Scientist: A single histidine stands out among the mostly nonpolar side chains at this site on a Citrus F-box domain-containing protein, and we have a 63-residue minibinder to fit against it.

The target sequence is MDITDTLPAECMSHIISLTTPRDACRFSVACRVFKSAADSDFVWEKFLPSDYKEIISSSVSDSSLITSFSSKKDLYLHLCHNPIIINNGTLRLVLEKESGKKCYIPVAVVHRFIPWGDIPDDWI

The starting binder is DTITIKFKSEEALEEVMTENEPVFSSLFTAEREEEGNIIYYSFYDKDGKLVLILYYDADDDDN

Folding the sequences together gives this model.
Amino acid sequence: MDITDTLPAECMSHIISLTTPRDACRFSVACRVFKSAADSDFVWEKFLPSDYKEIISSSVSDSSLITSFSSKKDLYLHLCHNPIIINNGTLRLVLEKESGKKCYIPVAVVHRFIPWGDIPDDWI
Amino acid sequence: DTITIKFKSEEALEEVMTENEPVFSSLFTAEREEEGNIIYYSFYDKDGKLVLILYYDADDDDN
């Protein structure tokens, strides 16, 4: 008997929530039964930073960001690819996709010296 | 086939085992083993088939 037919979905979600975002994505692709548990909001809420609601609500981004996604997995992946501006416009926050760790990157465009020859063509 | 799941820490592996013990003991026979720096639990169904492995590998979590 296949284990996917015998293990309750709550147990699968609990197991996956204690792995990593990388592993949850691997399970989501590899097995139909694990896909449902691996994509669940229970799992992805655990992978999001514990303070993600506060971070987003205090950001300069659209205040409806949290509610614009139908799933916590989609919110998580958005934060991996789309830095949000925080701390009165001085920092960018992005999530590292495989671990969920917060990465803080200074926003210094106003104060940044850019040598003449280093400006990318698409920056204009 | 056998489903294999790696955990990010020994604590996470032991939490899964503790929190799901009633379900695991009703469905499977589990054996805990250590091989080098790997701690794993092997789960056998009622026919004796290995169906699930949960493990933690200390060497992969070295930062």

Colleague: That histidine is the target's H14, on the same helix as its C11, I15 and L18. Every structure and binding change here is a computational prediction, with no measurement behind it. Each candidate makes replacements in the binder and is compared with the baseline, the best design so far.

Scientist: Take V16L/L27K/N63D. In the binder's helix, V16 rests on target I15 and L18, and L27 on target T6 and L7. N63 has no lasting contact.

Colleague: The predicted effect is negative, and the binder has no reliable placement. A charged lysine may suit target L7 poorly, or the larger leucine may crowd the helix.

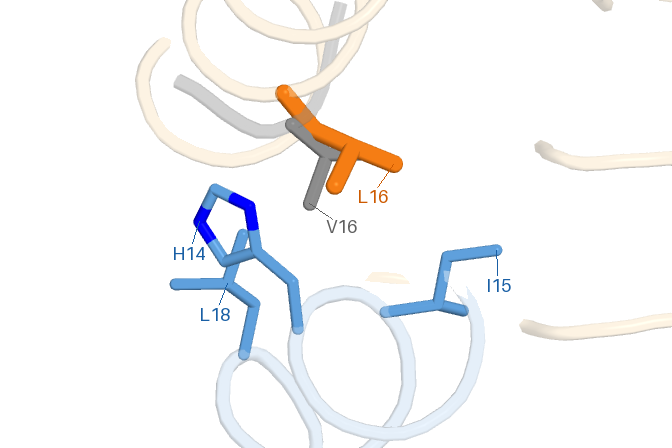
Binder V16L beside target H14, I15 and L18, with the old side chain gray, the new one orange and target residues blue. The close-ups each come from a single predicted structure, whose polar contacts are dashed; the text follows the consensus of the predictions, so the two can differ.

Scientist: What about I3V/K6S/L52E? On the binder's first strand, I3 meets target I3 and F34, while K6 grazes target T19 and D23. Binder L52, on the fourth strand, also meets target I3.

Colleague: That is computed to be strongly unfavorable, with no dependable binding arrangement. Trimming one hydrophobic side chain and charging another plausibly weakens the cover over target I3, though K6S could contribute.

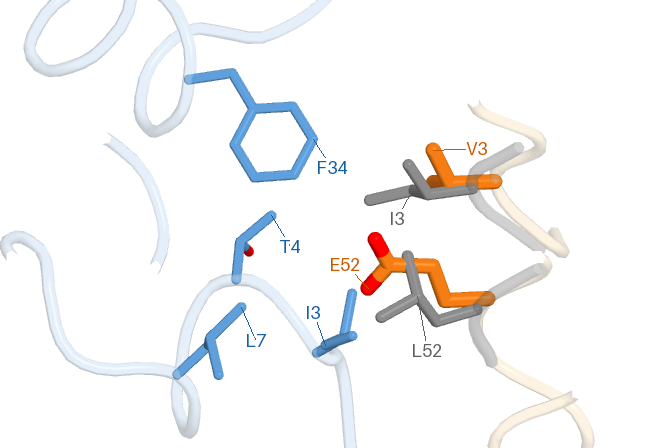
Binder I3V and L52E, overlaid on the baseline's pose, near target I3, T4, L7 and F34.

Scientist: And A12D/V51A? The binder's helical A12 skims target L18, and its fourth-strand V51 lies against target I3.

Colleague: The pair is predicted to be neutral, so the baseline stays. Binder D12 packs on target L18, and A51 still reaches target I3. Binder E15 gains a hydrogen bond to target H14, while binder I3 and F7 lose target I3 and T19, respectively. The gains and losses may cancel.

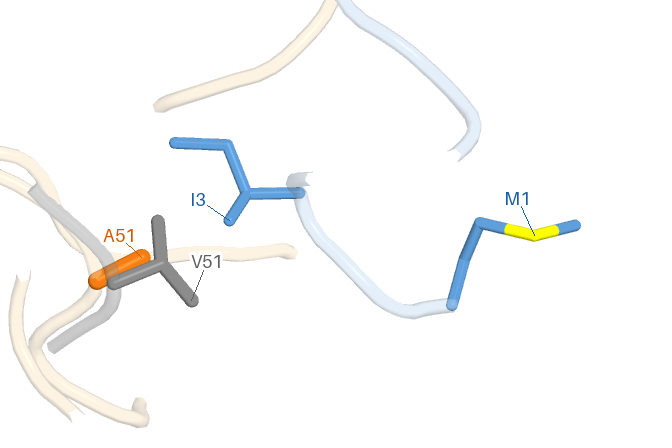
Binder V51A beside target M1 and I3.

Scientist: How does L27A/D45E fare? Binder L27 covers target T6 and L7, and D45, in a loop, only brushes target M1.

Colleague: The predicted effect is strongly negative, and the model cannot settle on a complex. As with lysine at 27, lost leucine packing is a reasonable suspect, but neither candidate isolates it.

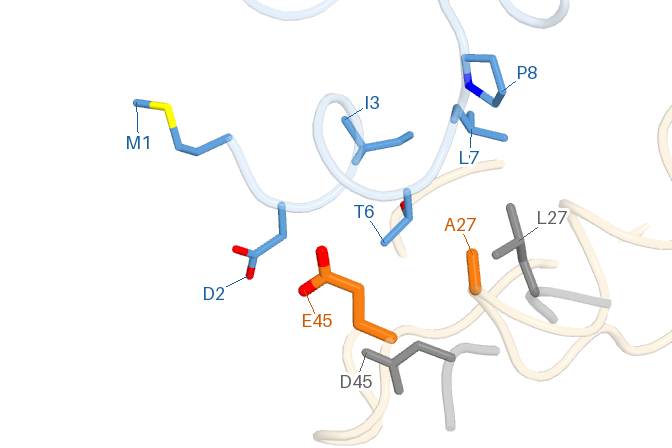
Binder L27A and D45E with target M1, D2, I3, T6, L7 and P8.

Scientist: Consider E15N/D45W. The binder's helical E15 leans on target L18, and D45 has that faint contact with target M1.

Colleague: These are predicted to be highly deleterious, leaving the binder's position uncertain. Asparagine may be too short for target L18. Aspartate often stabilizes turns, so D45 might also matter to the binder's own shape.

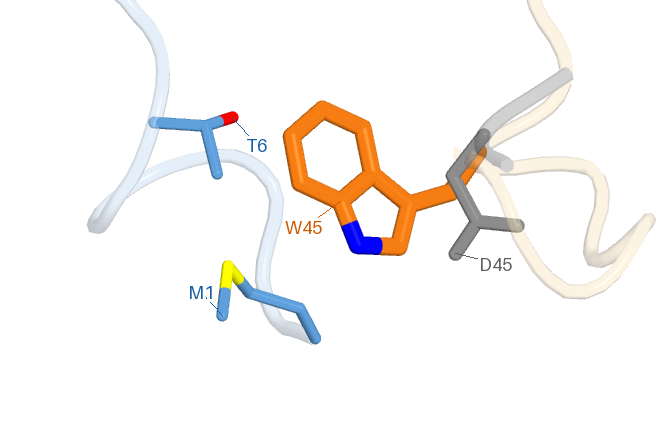
Binder D45W, overlaid on the baseline's pose, near target M1 and T6.

Scientist: What of I3M/E19K? Binder I3 touches target I3 and F34, and the helical E19 lies against target H14.

Colleague: This is computed to be favorable and becomes the baseline. Binder M3 keeps both partners and adds target F27, while K19 stays on target H14. Binder A12 now packs on target L18, and V16 on target H14. Methionine's reach may help, as may a positive charge near the target's acidic E10.

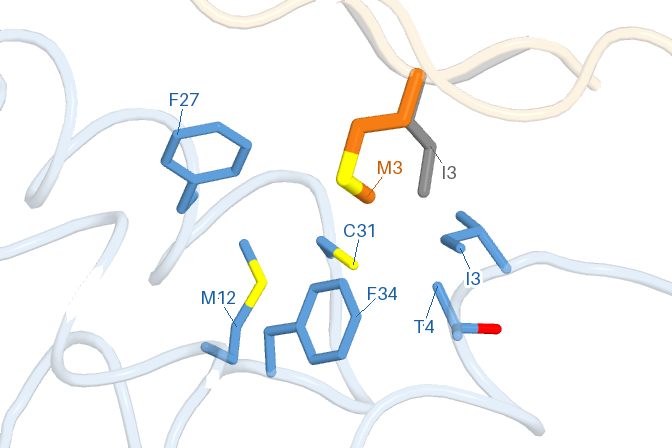
Binder I3M among target I3, T4, M12, F27, C31 and F34.

Scientist: From there, M3R/I5M? Binder M3 touches target I3, F27 and F34, and its strand neighbor I5 touches target I15 and F27.

Colleague: The predicted effect is negative. Binder R3 forms a salt bridge with target D2 and keeps target I3, but leaves both phenylalanines. Binder M5 retains the isoleucine's partners, and A12 slips off target L18. The salt bridge apparently does not repay the lost nonpolar packing.

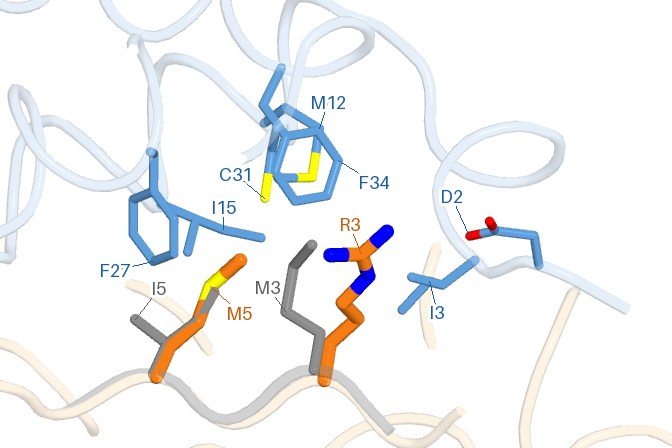
Binder M3R and I5M with target D2, I3, I15, F27 and F34.

Scientist: What happens with K6R/E15S? Binder K6 is at the fringe of target T19 and D23, and E15 rests on target L18.

Colleague: They are predicted to be deleterious. Binder R6 is as peripheral as the lysine, and S15 only skims target H14 and L18. Serine, like asparagine, probably lacks the length to pack there.

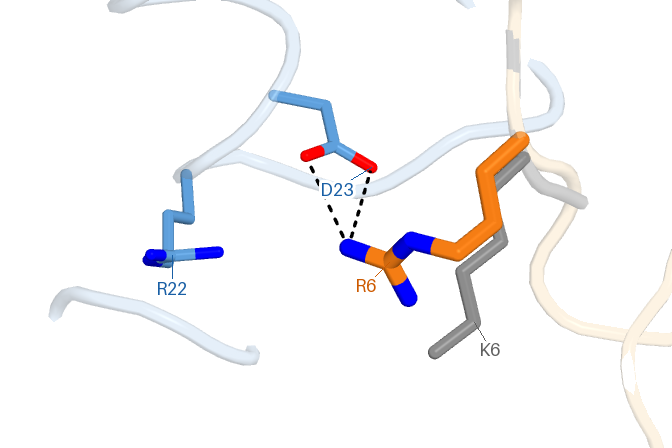
Binder K6R near target R22 and D23.

Scientist: And K6E/D45Q? Binder K6 makes only glancing contact with target T19 and D23, as D45 does with target M1.

Colleague: The pair is computed to be very unfavorable, and no trustworthy complex emerges. Such faint contacts explain little. Glutamate might repel target D23, and this is another large predicted loss involving binder D45.

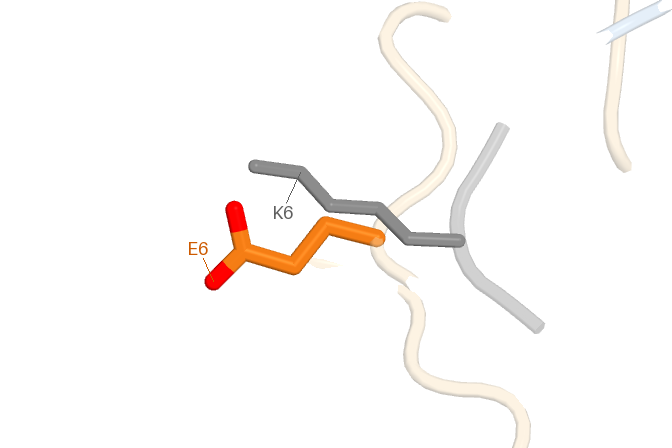
Binder K6E, with no target residue close enough to draw.

Scientist: How about I5L/V23L? Binder I5 sits on target I15 and F27, and the helical V23 on target P8 and C11.

Colleague: Here the predicted effect is negative. Binder L5 keeps only target F27, and L23 trades target P8 for L7. Binder F7, V16 and N20 lose packing on target I15, H14 and C11, respectively, despite new hydrogen bonds from binder K6 to target D23 and binder D45 to target M1. The altered shapes seem to shift the binder off the target's helix.

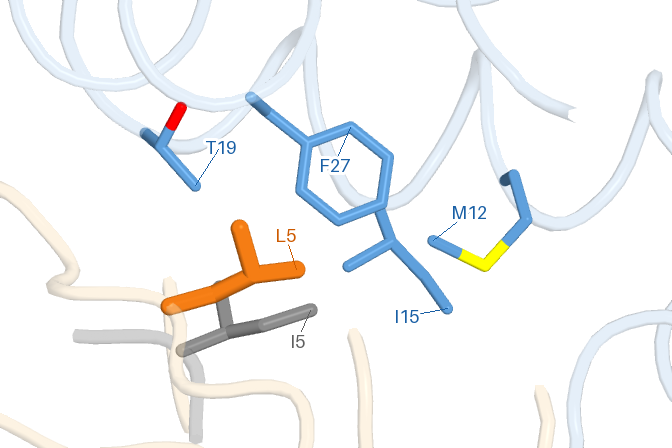
Binder I5L with target M12, I15, T19 and F27.

Scientist: Take D1N/L52D. The binder's terminal D1 has no stable partner, and L52 contacts target I3.

Colleague: That is predicted to be severely deleterious, with no convincing docked structure. Both acidic replacements at 52 accompany large predicted losses, suggesting that a charge disrupts packing on target I3 or within the binder.

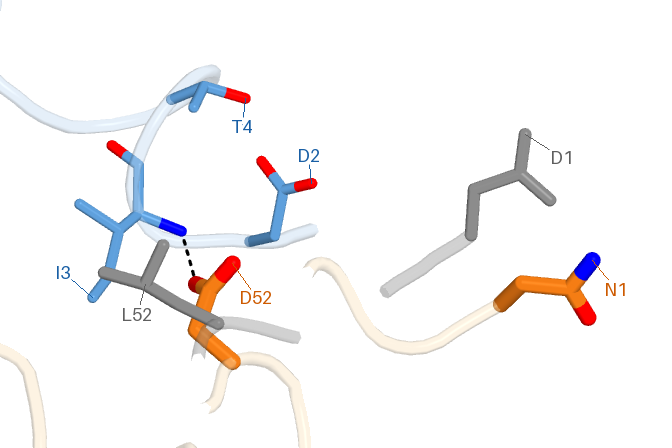
Binder L52D and D1N with target D2, I3 and T4.

Scientist: What about D1Q/M3I/F7L? Binder D1 is free, M3 touches target I3, F27 and F34, and first-strand F7 spans target I15, L18 and T19.

Colleague: The predicted effect is positive, and all three enter the baseline. Binder Q1 remains free, I3 meets target I3 and F34, and L7 keeps only target L18. Binder F24 loses target I15, but K8 now packs on target L18 and forms a backbone-to-backbone hydrogen bond with it. The smaller leucine may let that loop approach, although nothing isolates its role.

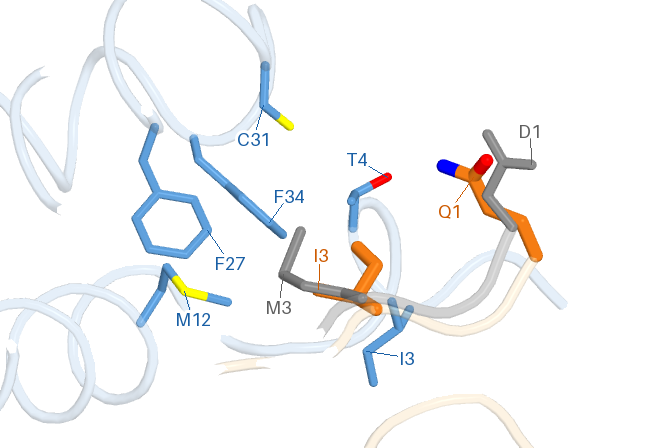
Binder M3I and D1Q with target I3, T4, M12, F27, C31 and F34.

Scientist: And N20H/D47N? The binder's helical N20 touches target C11 and hydrogen-bonds to target H14. Its loop residue D47 has no regular contact.

Colleague: The computed effect is negligible, so neither is kept. Binder H20 preserves both interactions and also packs on target H14, while N47 stays away. Binder F24 gains target C11 and F28 gains target L7, but binder I3, E15 and V23 lose target I3, L18 and C11, respectively. It looks like an even exchange.

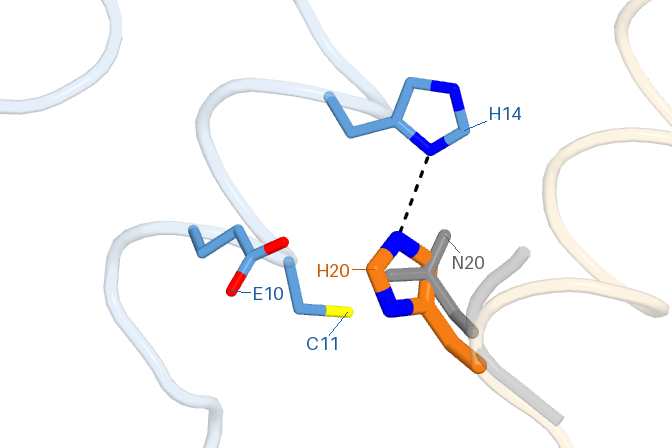
Binder N20H beside target E10, C11 and H14.

Scientist: What of N20H/L50P? Binder N20 again engages target C11 and H14, and L50 sits in a loop with no consistent target contact.

Colleague: This is predicted to be beneficial and becomes the baseline. Binder H20 behaves as before, and P50 stays off the target. The same contacts are lost, and binder F24 again gains target C11, but binder I3 now reaches target C31 and V33. Since N20H with D47N is computed to be neutral, proline may help by stiffening the loop, alone or together with the histidine.

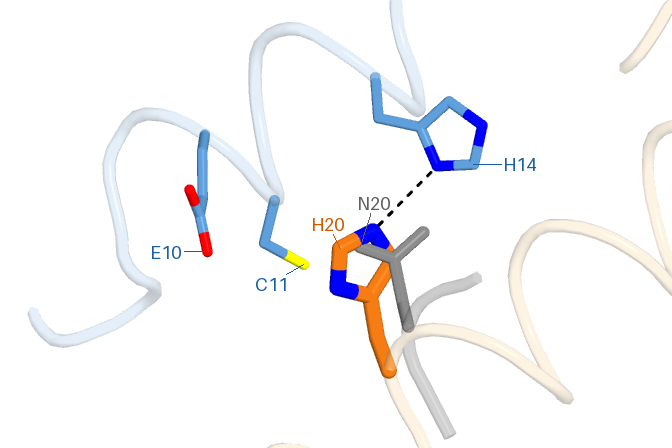
Binder N20H with target E10, C11 and H14.

Scientist: How does I3M/K6P/F28Y do? Binder I3 contacts target T4, C31, V33 and F34, and K6 grazes target T19 and D23. Binder F28, just past the helix, covers target I3, T4 and L7.

Colleague: The predicted effect is sharply negative. Binder M3 touches target I3, I16, F27 and F34, P6 stays marginal, and Y28 loses its hold on the target. Binder E15 regains target L18, but I5 leaves target F34, and F24 and L27 both leave target L7. Methionine appears in an earlier baseline, so likelier causes are proline distorting the strand or tyrosine's hydroxyl disturbing a nonpolar patch.

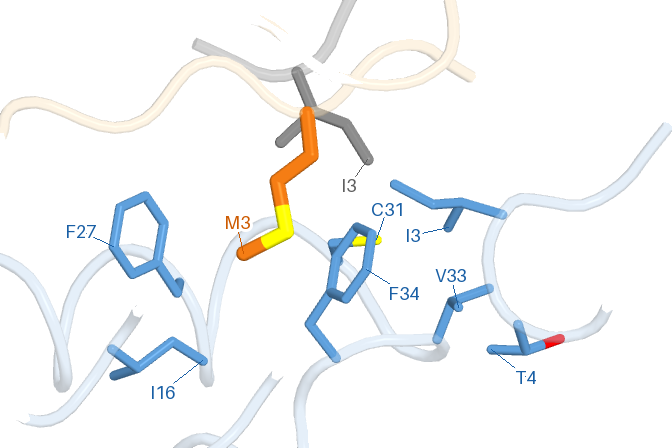
Binder I3M among target I3, T4, I16, F27, C31, V33 and F34.

Scientist: And K8Y/A12V? Binder K8 and A12 both pack on target L18, and K8 also makes the backbone hydrogen bond.

Colleague: They are computed to be strongly unfavorable. Binder Y8 only brushes target L18 and T19, without the hydrogen bond, while V12 stays on target L18. Binder L52 picks up target I3, but E15 loses target H14 and F28 loses target T4. Backbone bonding needs no particular side chain, so the added bulk probably displaces the loop.

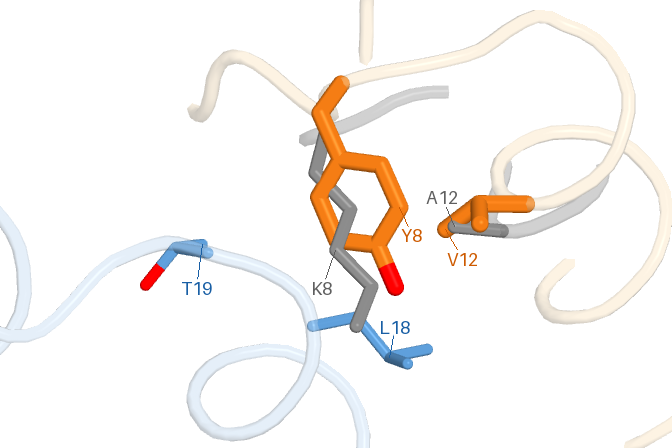
Binder K8Y and A12V beside target L18 and T19.

Scientist: Which design is best overall?

Colleague: The baseline carrying D1Q/F7L/E19K/N20H/L50P. Its predicted binding is far better than the start's, with a confidently modelled interface.

Its sequence is QTITIKLKSEEALEEVMTKHEPVFSSLFTAEREEEGNIIYYSFYDKDGKPVLILYYDADDDDN

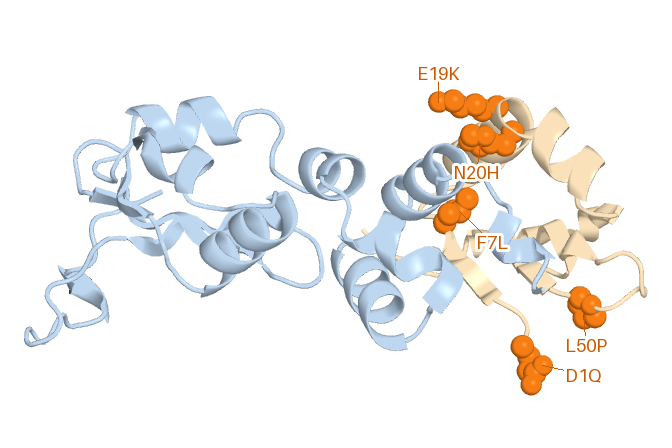
The whole final complex, with the target pale blue, the binder pale orange and side chains that differ from the start as orange spheres.

Scientist: So what does this target want from a binder?

Colleague: The predictions favor a broad nonpolar face. On the binder, that means isoleucine or methionine at 3 against target F34, and isoleucine at 5 against target I15 and F27. Binder V23, F24, L27 and F28 cover the stretch from target I3 to C11, with V16 and L54 on target I15. Around target H14, they favor longer polar side chains, as in binder E15, K19 and H20. At target L18, they favor binder L7, a small residue at 12, and a close backbone approach at K8.

Although the replacements come in groups, the predictions argue against charge at binder positions 3, 27 and 52, shortening 15 or 27, adding bulk at both 8 and 12, and replacing K6, F28 or D45.